Redesigning a minibinder against a Mu transposase domain-containing protein

The starting design is a 93-residue minibinder that sits strand to strand with a Mu transposase domain-containing protein from Bifidobacterium jacchi.

Target sequence, possibly one domain of the protein: MMIPLPVVPYETGERIGPRKVASDCHVVYRRNRYSAPHRLVGCMVELRETSDALEIWHGGERVAVHRLFDAGQSNRSSTRDADLPDKARWREWDEGRVRS

Starting binder: MLEEFIEKLGKRLSSKYGMKARVSEFIKDDEVYPSVFFSYTKNNHEYIFRVTLDKNGKYRLAFIDKKGKEKDRKLIRRIIKKEYKELKKELNQ

Backbone model:
Amino acid sequence: MMIPLPVVPYETGERIGPRKVASDCHVVYRRNRYSAPHRLVGCMVELRETSDALEIWHGGERVAVHRLFDAGQSNRSSTRDADLPDKARWREWDEGRVRS
Amino acid sequence: MLEEFIEKLGKRLSSKYGMKARVSEFIKDDEVYPSVFFSYTKNNHEYIFRVTLDKNGKYRLAFIDKKGKEKDRKLIRRIIKKEYKELKKELNQ
Repeated sequence: MMIPLPVVPYETGERIGPRKVASDCHVVYRRNRYSAPHRLVGCMVELRETSDALEIWHGGERVAVHRLFDAGQSNRSSTRDADLPDKARWREWDEGRVRS
Repeated sequence: MLEEFIEKLGKRLSSKYGMKARVSEFIKDDEVYPSVFFSYTKNNHEYIFRVTLDKNGKYRLAFIDKKGKEKDRKLIRRIIKKEYKELKKELNQ
């Protein structure tokens, strides 16, 4: 075999089909997780991979863009504060505080 | 150094409490903060929460929702506080 054919990644051949947004507000792609807006938990979204980004689409709109983790990375998450429900977003309290 | 701390915290809680840990990048205002998501199942309910370190290494804890029992969330908060302090002491001596 003088020149191996590029099988993956090619921009259109890999089925980045619908993914369900899990209860943690993330979808799974290549063993890593990427957040989507919390209102979409339980919904199906579509993924589109560009050269170094992962796009998440719902209802014809792009709802999230993440930097794609390197191929050797797994079991990692990319989480946007804006995707989380208000109570899970960045908070101003520090260690030792108890929320009521 | 903060990334190393967060990774060790994840491993510590997985080892001692059976929590599942996922190291993460938390993105706010175009800044990336070291973070770890935990999943912990108790009483047939999966509690999902995040521990994120600020620039000073102080932790912030957030659950993704208020489902489940408040007593379980309070227990989790106490566990995180205890283990963070113990790990911080172990690494700073």

In the binder's first strand, V23, E25 and I27 form backbone hydrogen bonds along target S77, T79 and D81, while F26 rests against target T79, D81, L84 and W90. The other binder strands cover target D24, H26 and the stretch around W90, and the second helix reaches target E95 and G96. All structures and binding outcomes here are computed, and none has been measured.

Each step mutates the template, meaning the best design so far.

1. E25V and K28N change the first strand. E25 pairs through its backbone with target S77 and T79, and K28 lies against target D81 and W90. Predicted binding is weaker, so the starting design remains the template. The variant has no reliable placement. Losing a positive charge beside target D81 may matter, but the two mutations cannot be separated.

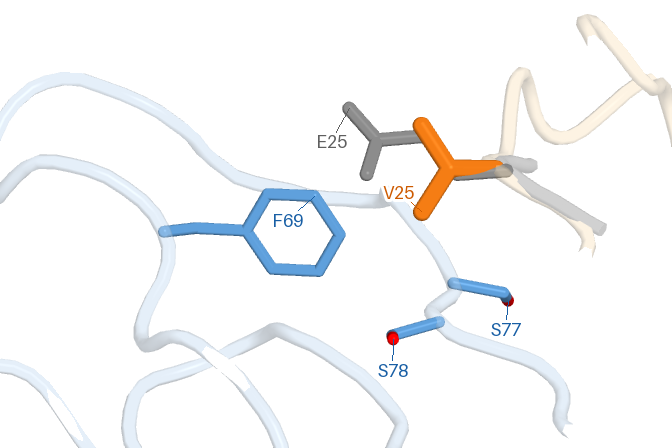
E25V near target F69, S77 and S78, with the old side chain gray, the new one orange and target residues blue. Only one of the repeated predictions is pictured each time, with dashes for its possible hydrogen bonds; the description keeps to bonds found in a majority of the models.

2. S24Y replaces a serine touching target S77, and R60V replaces an arginine that lies along target W90, R91 and E92 and hydrogen-bonds to the R91 backbone. The pair is predicted to bind far worse and is dropped. No dependable pose emerges. Tyrosine could crowd the paired strands, and valine probably cannot match the arginine's reach.

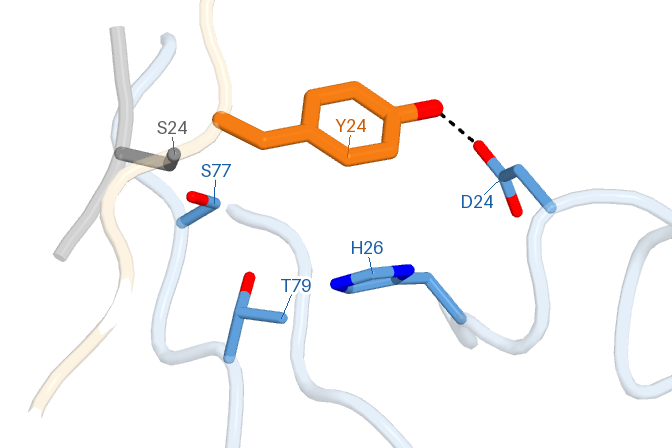
S24Y with target D24, H26, S77 and T79.

3. E25I and F26M alter neighbours: E25 pairs with target S77 and T79, and F26 contacts target T79, D81, L84 and W90. The modelled interface deteriorates, and the template stays. I25 keeps the backbone bonds and adds contact with target S78, but M26 reaches only target T79 and D81. A flexible methionine likely covers this hydrophobic patch less well than a broad ring.

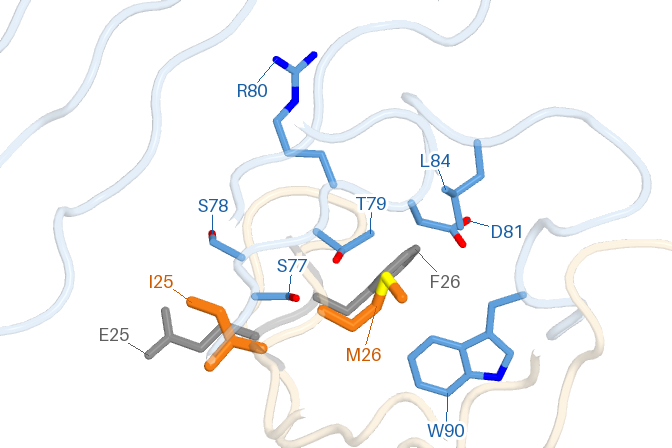
F26M and E25I beside target S77 through D81, L84 and W90.

4. This step combines S24Y, Y59H, Y84K and K85N. S24 touches target S77, and K85 has no steady partner. Both tyrosines lie against target E95, with Y84 hydrogen-bonding to it and Y59 to the target G96 backbone. Predicted affinity decreases sharply, and the set is discarded. The variant cannot be placed with confidence. Sharing S24Y with step 2 casts suspicion on a bulky ring there, although neither step isolates it.

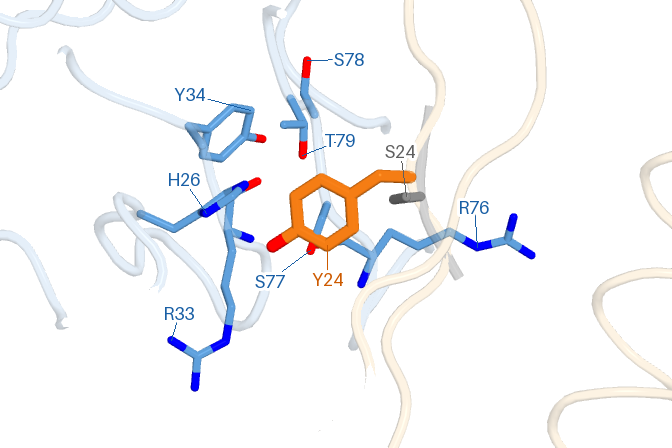
S24Y laid onto the earlier design's pose, near target H26, R33, Y34 and R76 through T79.

5. A21V and D65N sit at the rim, where A21 grazes target N75 and the loop residue D65 grazes target K87. Predicted binding is essentially unchanged, and neither is kept. V21 still only brushes target N75, and N65 has no steady contact, suggesting that these side chains contribute little.

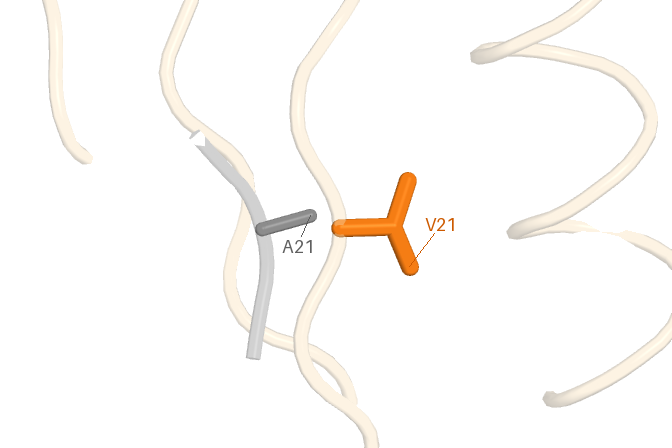
A21V, with no target residue close enough to be drawn.

6. F37M and R50F change the second and third strands. F37 rests on target H26 and T79, and R50 hydrogen-bonds to the backbone of target A88. The modelled interface improves, and this becomes the template. In a shifted pose, M37 meets target D24 and H26, while F50 covers target T79 and L84. Binder S24 gains a hydrogen bond to target S77, though R60 loses its bond to target R91. Hydrophobic packing beside binder F26 plausibly helps, but the credit belongs to the pair.

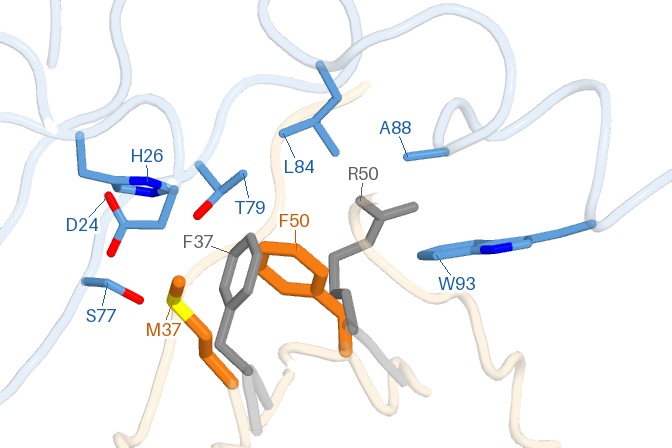
R50F and F37M with target D24, H26, T79, L84 and A88.

7. Y33M changes a second-strand residue that now has no steady contact, and T52V a third-strand residue touching target W90. Predicted affinity holds about level, leaving the template as it is. M33 also lacks a partner, and V52 still touches target W90. Valine is about the size of threonine, so the hydroxyl appears dispensable.

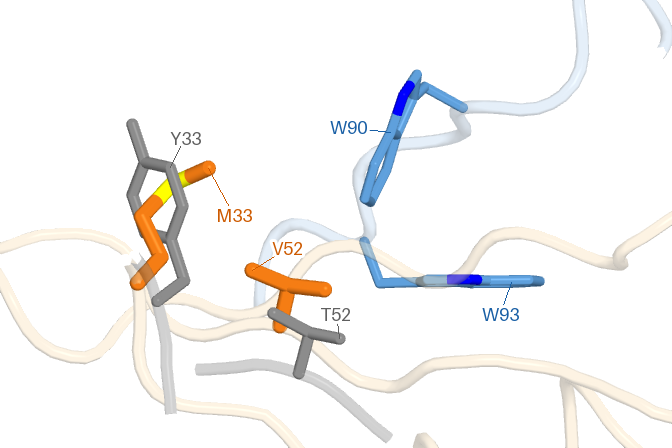
T52V and Y33M near target W90 and W93.

8. R60N shortens an arginine that lies on target W90 and W93 and forms a salt bridge with target D94. I64P changes a loop residue resting on target D24. Together they are predicted to impair binding and are not kept. N60 retains only target W90, P64 merely brushes target P85 and A88, and binder M37 loses target H26. Reduced packing at either site could explain the result.

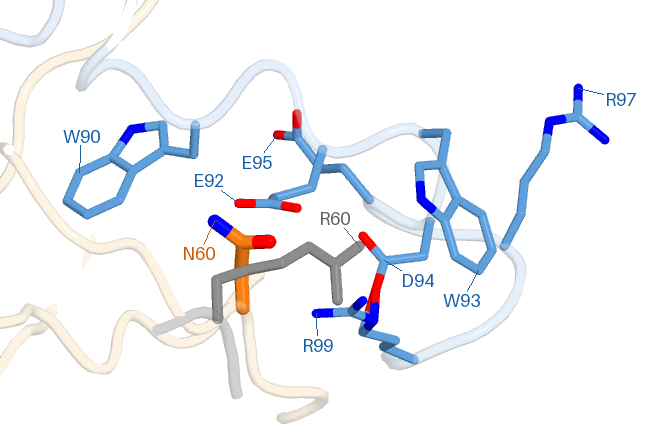
R60N among target W90, E92, W93 and D94.

9. V23L, F26L, K28E and I64D come together. V23 touches target R76 and pairs with S77, F26 covers target T79, D81, L84 and W90, K28 meets target D81 and W90, and I64 meets target D24. Predicted binding is much weaker, so the template stands. There is no trustworthy pose, but charge repulsion is a reasonable guess, since both new acids replace residues that touch target aspartates.

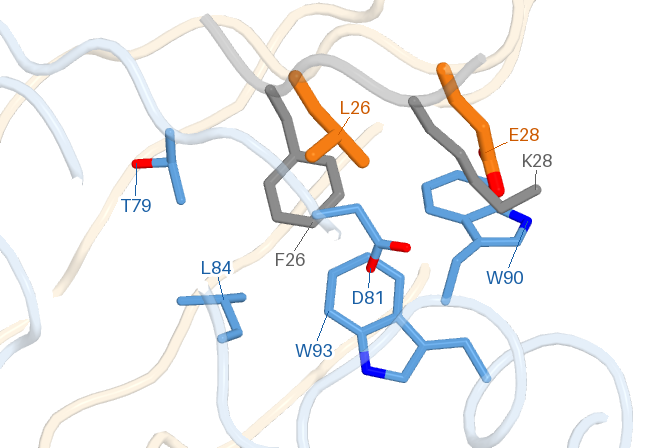
F26L and K28E laid onto the earlier design's pose, with target T79, D81, L84 and W90.

10. V23L is paired with A62I. V23 contacts target R76 and the S77 backbone, while A62, in the fourth strand, hardly reaches target A88. This variant is predicted to bind better, and both mutations carry forward. L23 keeps the same partners, I62 packs against target R89 and W90, and binder Y59 gains contact with target G96. Isoleucine may fill space that alanine leaves empty, though leucine could also contribute.

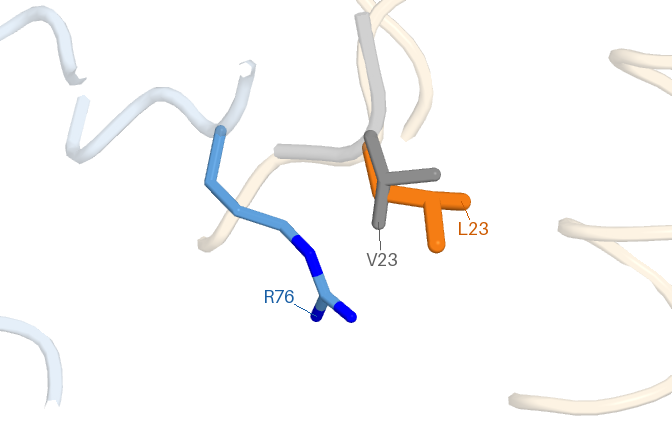
V23L beside target R76.

11. F26E replaces the ring lying on target T79, D81, L84 and W90. K66R changes a loop lysine that touches target K87 near the like-charged R91. The modelled interface deteriorates badly, and both are dropped. The pose shifts, E26 contacts only target D81, R66 grazes target D86, and binder R22 loses its hydrogen bond to target N75. The likely cause is trading aromatic packing for one acid against another.

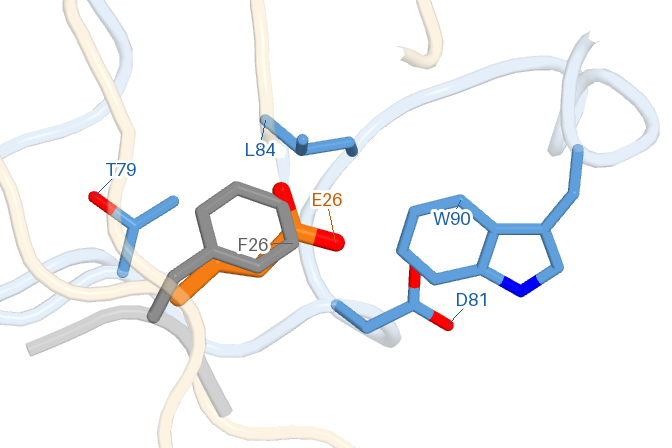
F26E with target T79, D81, L84 and W90.

12. K58R, R60Q, F63H and K66Q span the fourth strand and the following loop. K58 hydrogen-bonds to the target S100 backbone, R60 now has no steady contact, F63 grazes target A88, and K66 touches target K87. Predicted affinity decreases, and none is retained. In a shifted pose, R58 forms a salt bridge with target D94, Q60 skims target R91 through W93, H63 meets target W90, and Q66 keeps target K87. These contacts do not explain the loss.

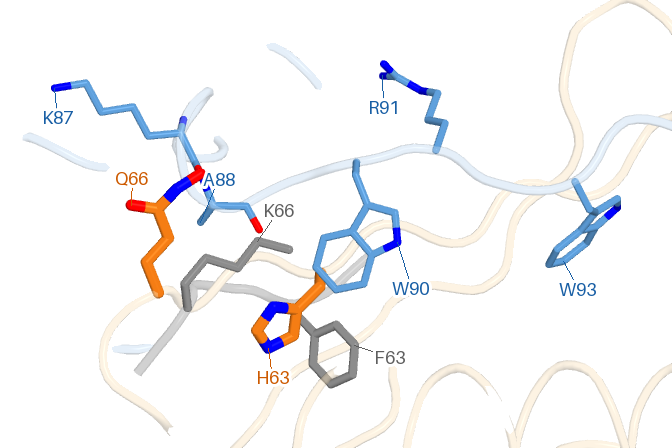
K66Q and F63H near target K87, A88, W90 and R91.

13. L23M and F50N replace a leucine touching target R76 and a ring resting on target T79. The variant is predicted to bind worse and is set aside. M23 keeps its backbone bond to target S77 but leaves R76, and N50 makes no steady contact. Binder M37 and I62 also lose target D24 and R89, respectively. Asparagine is probably too small and polar to stand in for the ring, although methionine may share the blame.

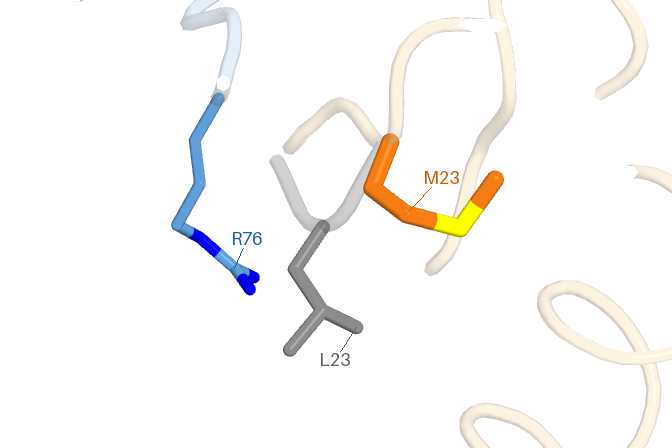
L23M beside target R76.

14. The mutations are L23N, R60T, D65N and K66F. L23 lies against target R76, R60 has no steady partner, D65 brushes target A88, and K66 touches target K87. Predicted binding is weaker, and the template is unchanged. The pose moves, placing T60 on target W93 and F66 on target A88 and W90, with N65 free. N23 keeps only its backbone bond to target S77. As in step 13, lost packing against target R76 may be part of the cost.

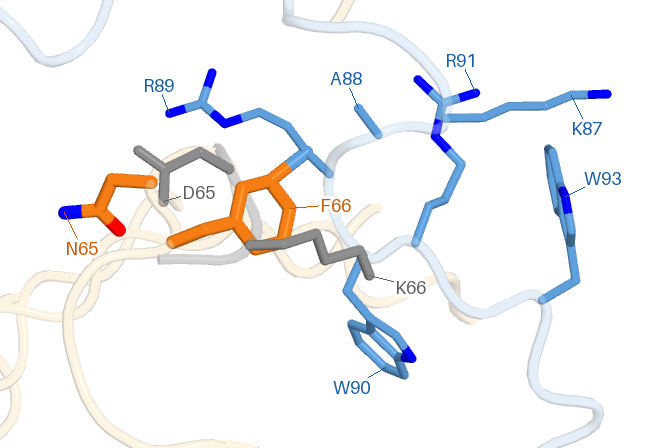
K66F and D65N with target K87 through R91 and W93.

15. F26Y comes with R60H, I64L and K66D. F26 covers target T79, D81, L84 and W90, R60 lacks a steady contact, I64 touches target D24, C25 and L84, and K66 sits by target K87 and R91. Predicted affinity increases, and all four enter the template. Y26 gives up target W90 but keeps its other partners and hydrogen-bonds to target D81. H60 grazes target W93, L64 keeps target D24, and D66 has no steady contact. The new hydrogen bond and the removal of a lysine from positive surroundings are both plausible reasons.

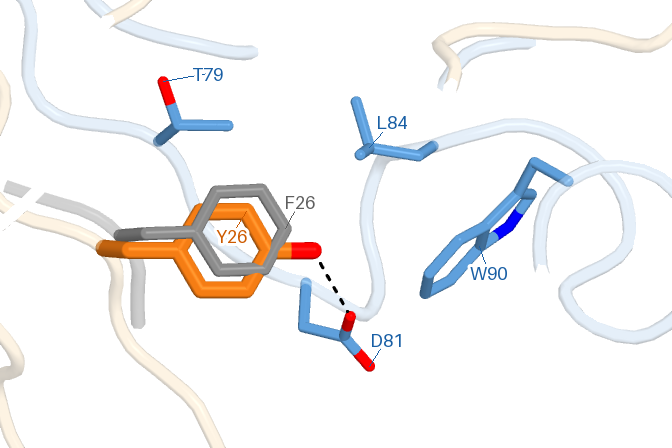
F26Y with target T79, D81, L84 and W90.

16. R22Y replaces a first-strand arginine that lies along target R33, N75, R76 and S77 and hydrogen-bonds to N75. R73G changes a second-helix residue with no steady contact. The pair is predicted to impair binding and is dropped. Y22 touches only target R33 and N75, without the hydrogen bond, and G73 gains no partner. Arginine's reach may outweigh its like charge with target R33, and glycine could also loosen the helix.

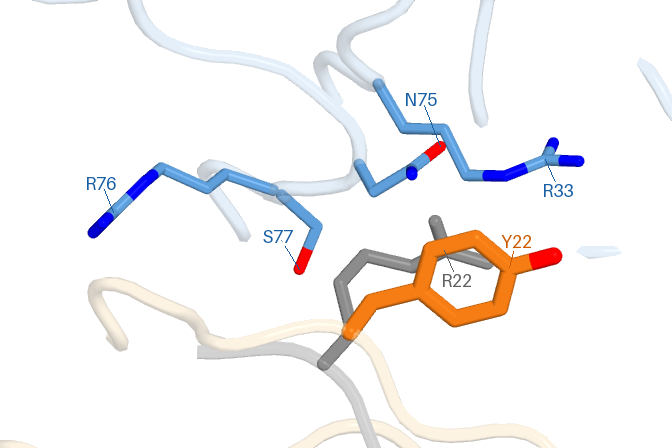
R22Y with target R33, N75, R76 and S77.

17. R22I, Y26D, F50I and R77E are combined. R22 contacts target R33 and N75 through S77, Y26 and F50 share target T79 and L84, and Y26 also bonds to target D81. Binder R77 has no steady partner. The variant is predicted to bind far worse and is discarded. No reliable pose is available, but removing both rings and putting an acid near target D81 probably undermines the central patch.

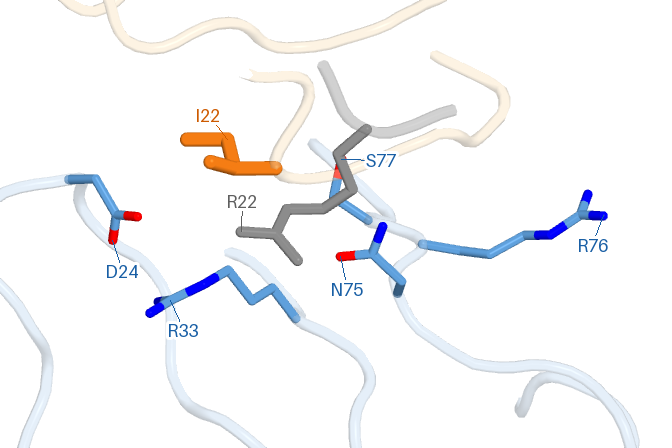
R22I laid onto the earlier design's pose, near target D24, R33 and N75 through S77.

The best design overall is the template from step 15, carrying V23L, F26Y, F37M, R50F, R60H, A62I, I64L and K66D. Its predicted binding is much stronger than that of the starting design, and its interface is modelled with confidence.

Final binder: MLEEFIEKLGKRLSSKYGMKARLSEYIKDDEVYPSVMFSYTKNNHEYIFFVTLDKNGKYHLIFLDDKGKEKDRKLIRRIIKKEYKELKKELNQ

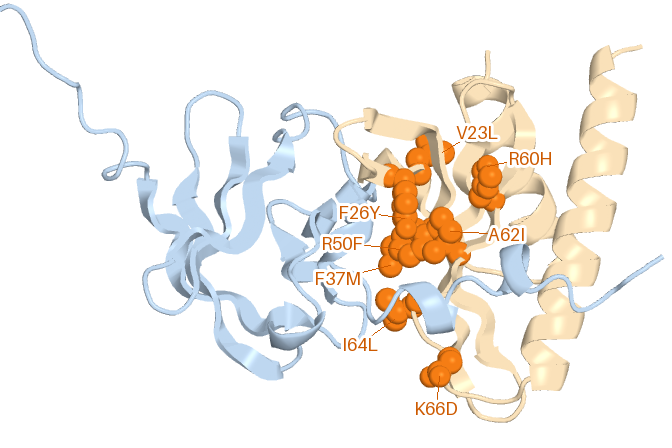
The whole final complex, with the target pale blue, the binder pale orange and side chains that differ from the start as orange spheres.

The predictions favor a binder whose first strand pairs with target S77, T79 and D81 through the backbone of positions 23, 25 and 27. Beside that pairing, they favor aromatic rings at binder 26 and 50 over target T79 and L84, with tyrosine at 26 able to hydrogen-bond to target D81. Hydrophobic side chains surround this centre: binder L23 against target R76, M37 against target D24 and H26, I48 and L64 against target D24, and I62 against target W90. Along the first strand, the preferred designs retain a long arginine at 22, a small serine at 24 and a lysine at 28.

Because the mutations come in groups, these individual preferences are inferences. With that limit, the predictions argue against acids at binder 26, 28 or 64, which face target aspartates, against a bulky ring at 24, and against nonaromatic replacements at 26 or 50. They also disfavor giving up packing on target R76, even when new contacts form around target W90 and W93.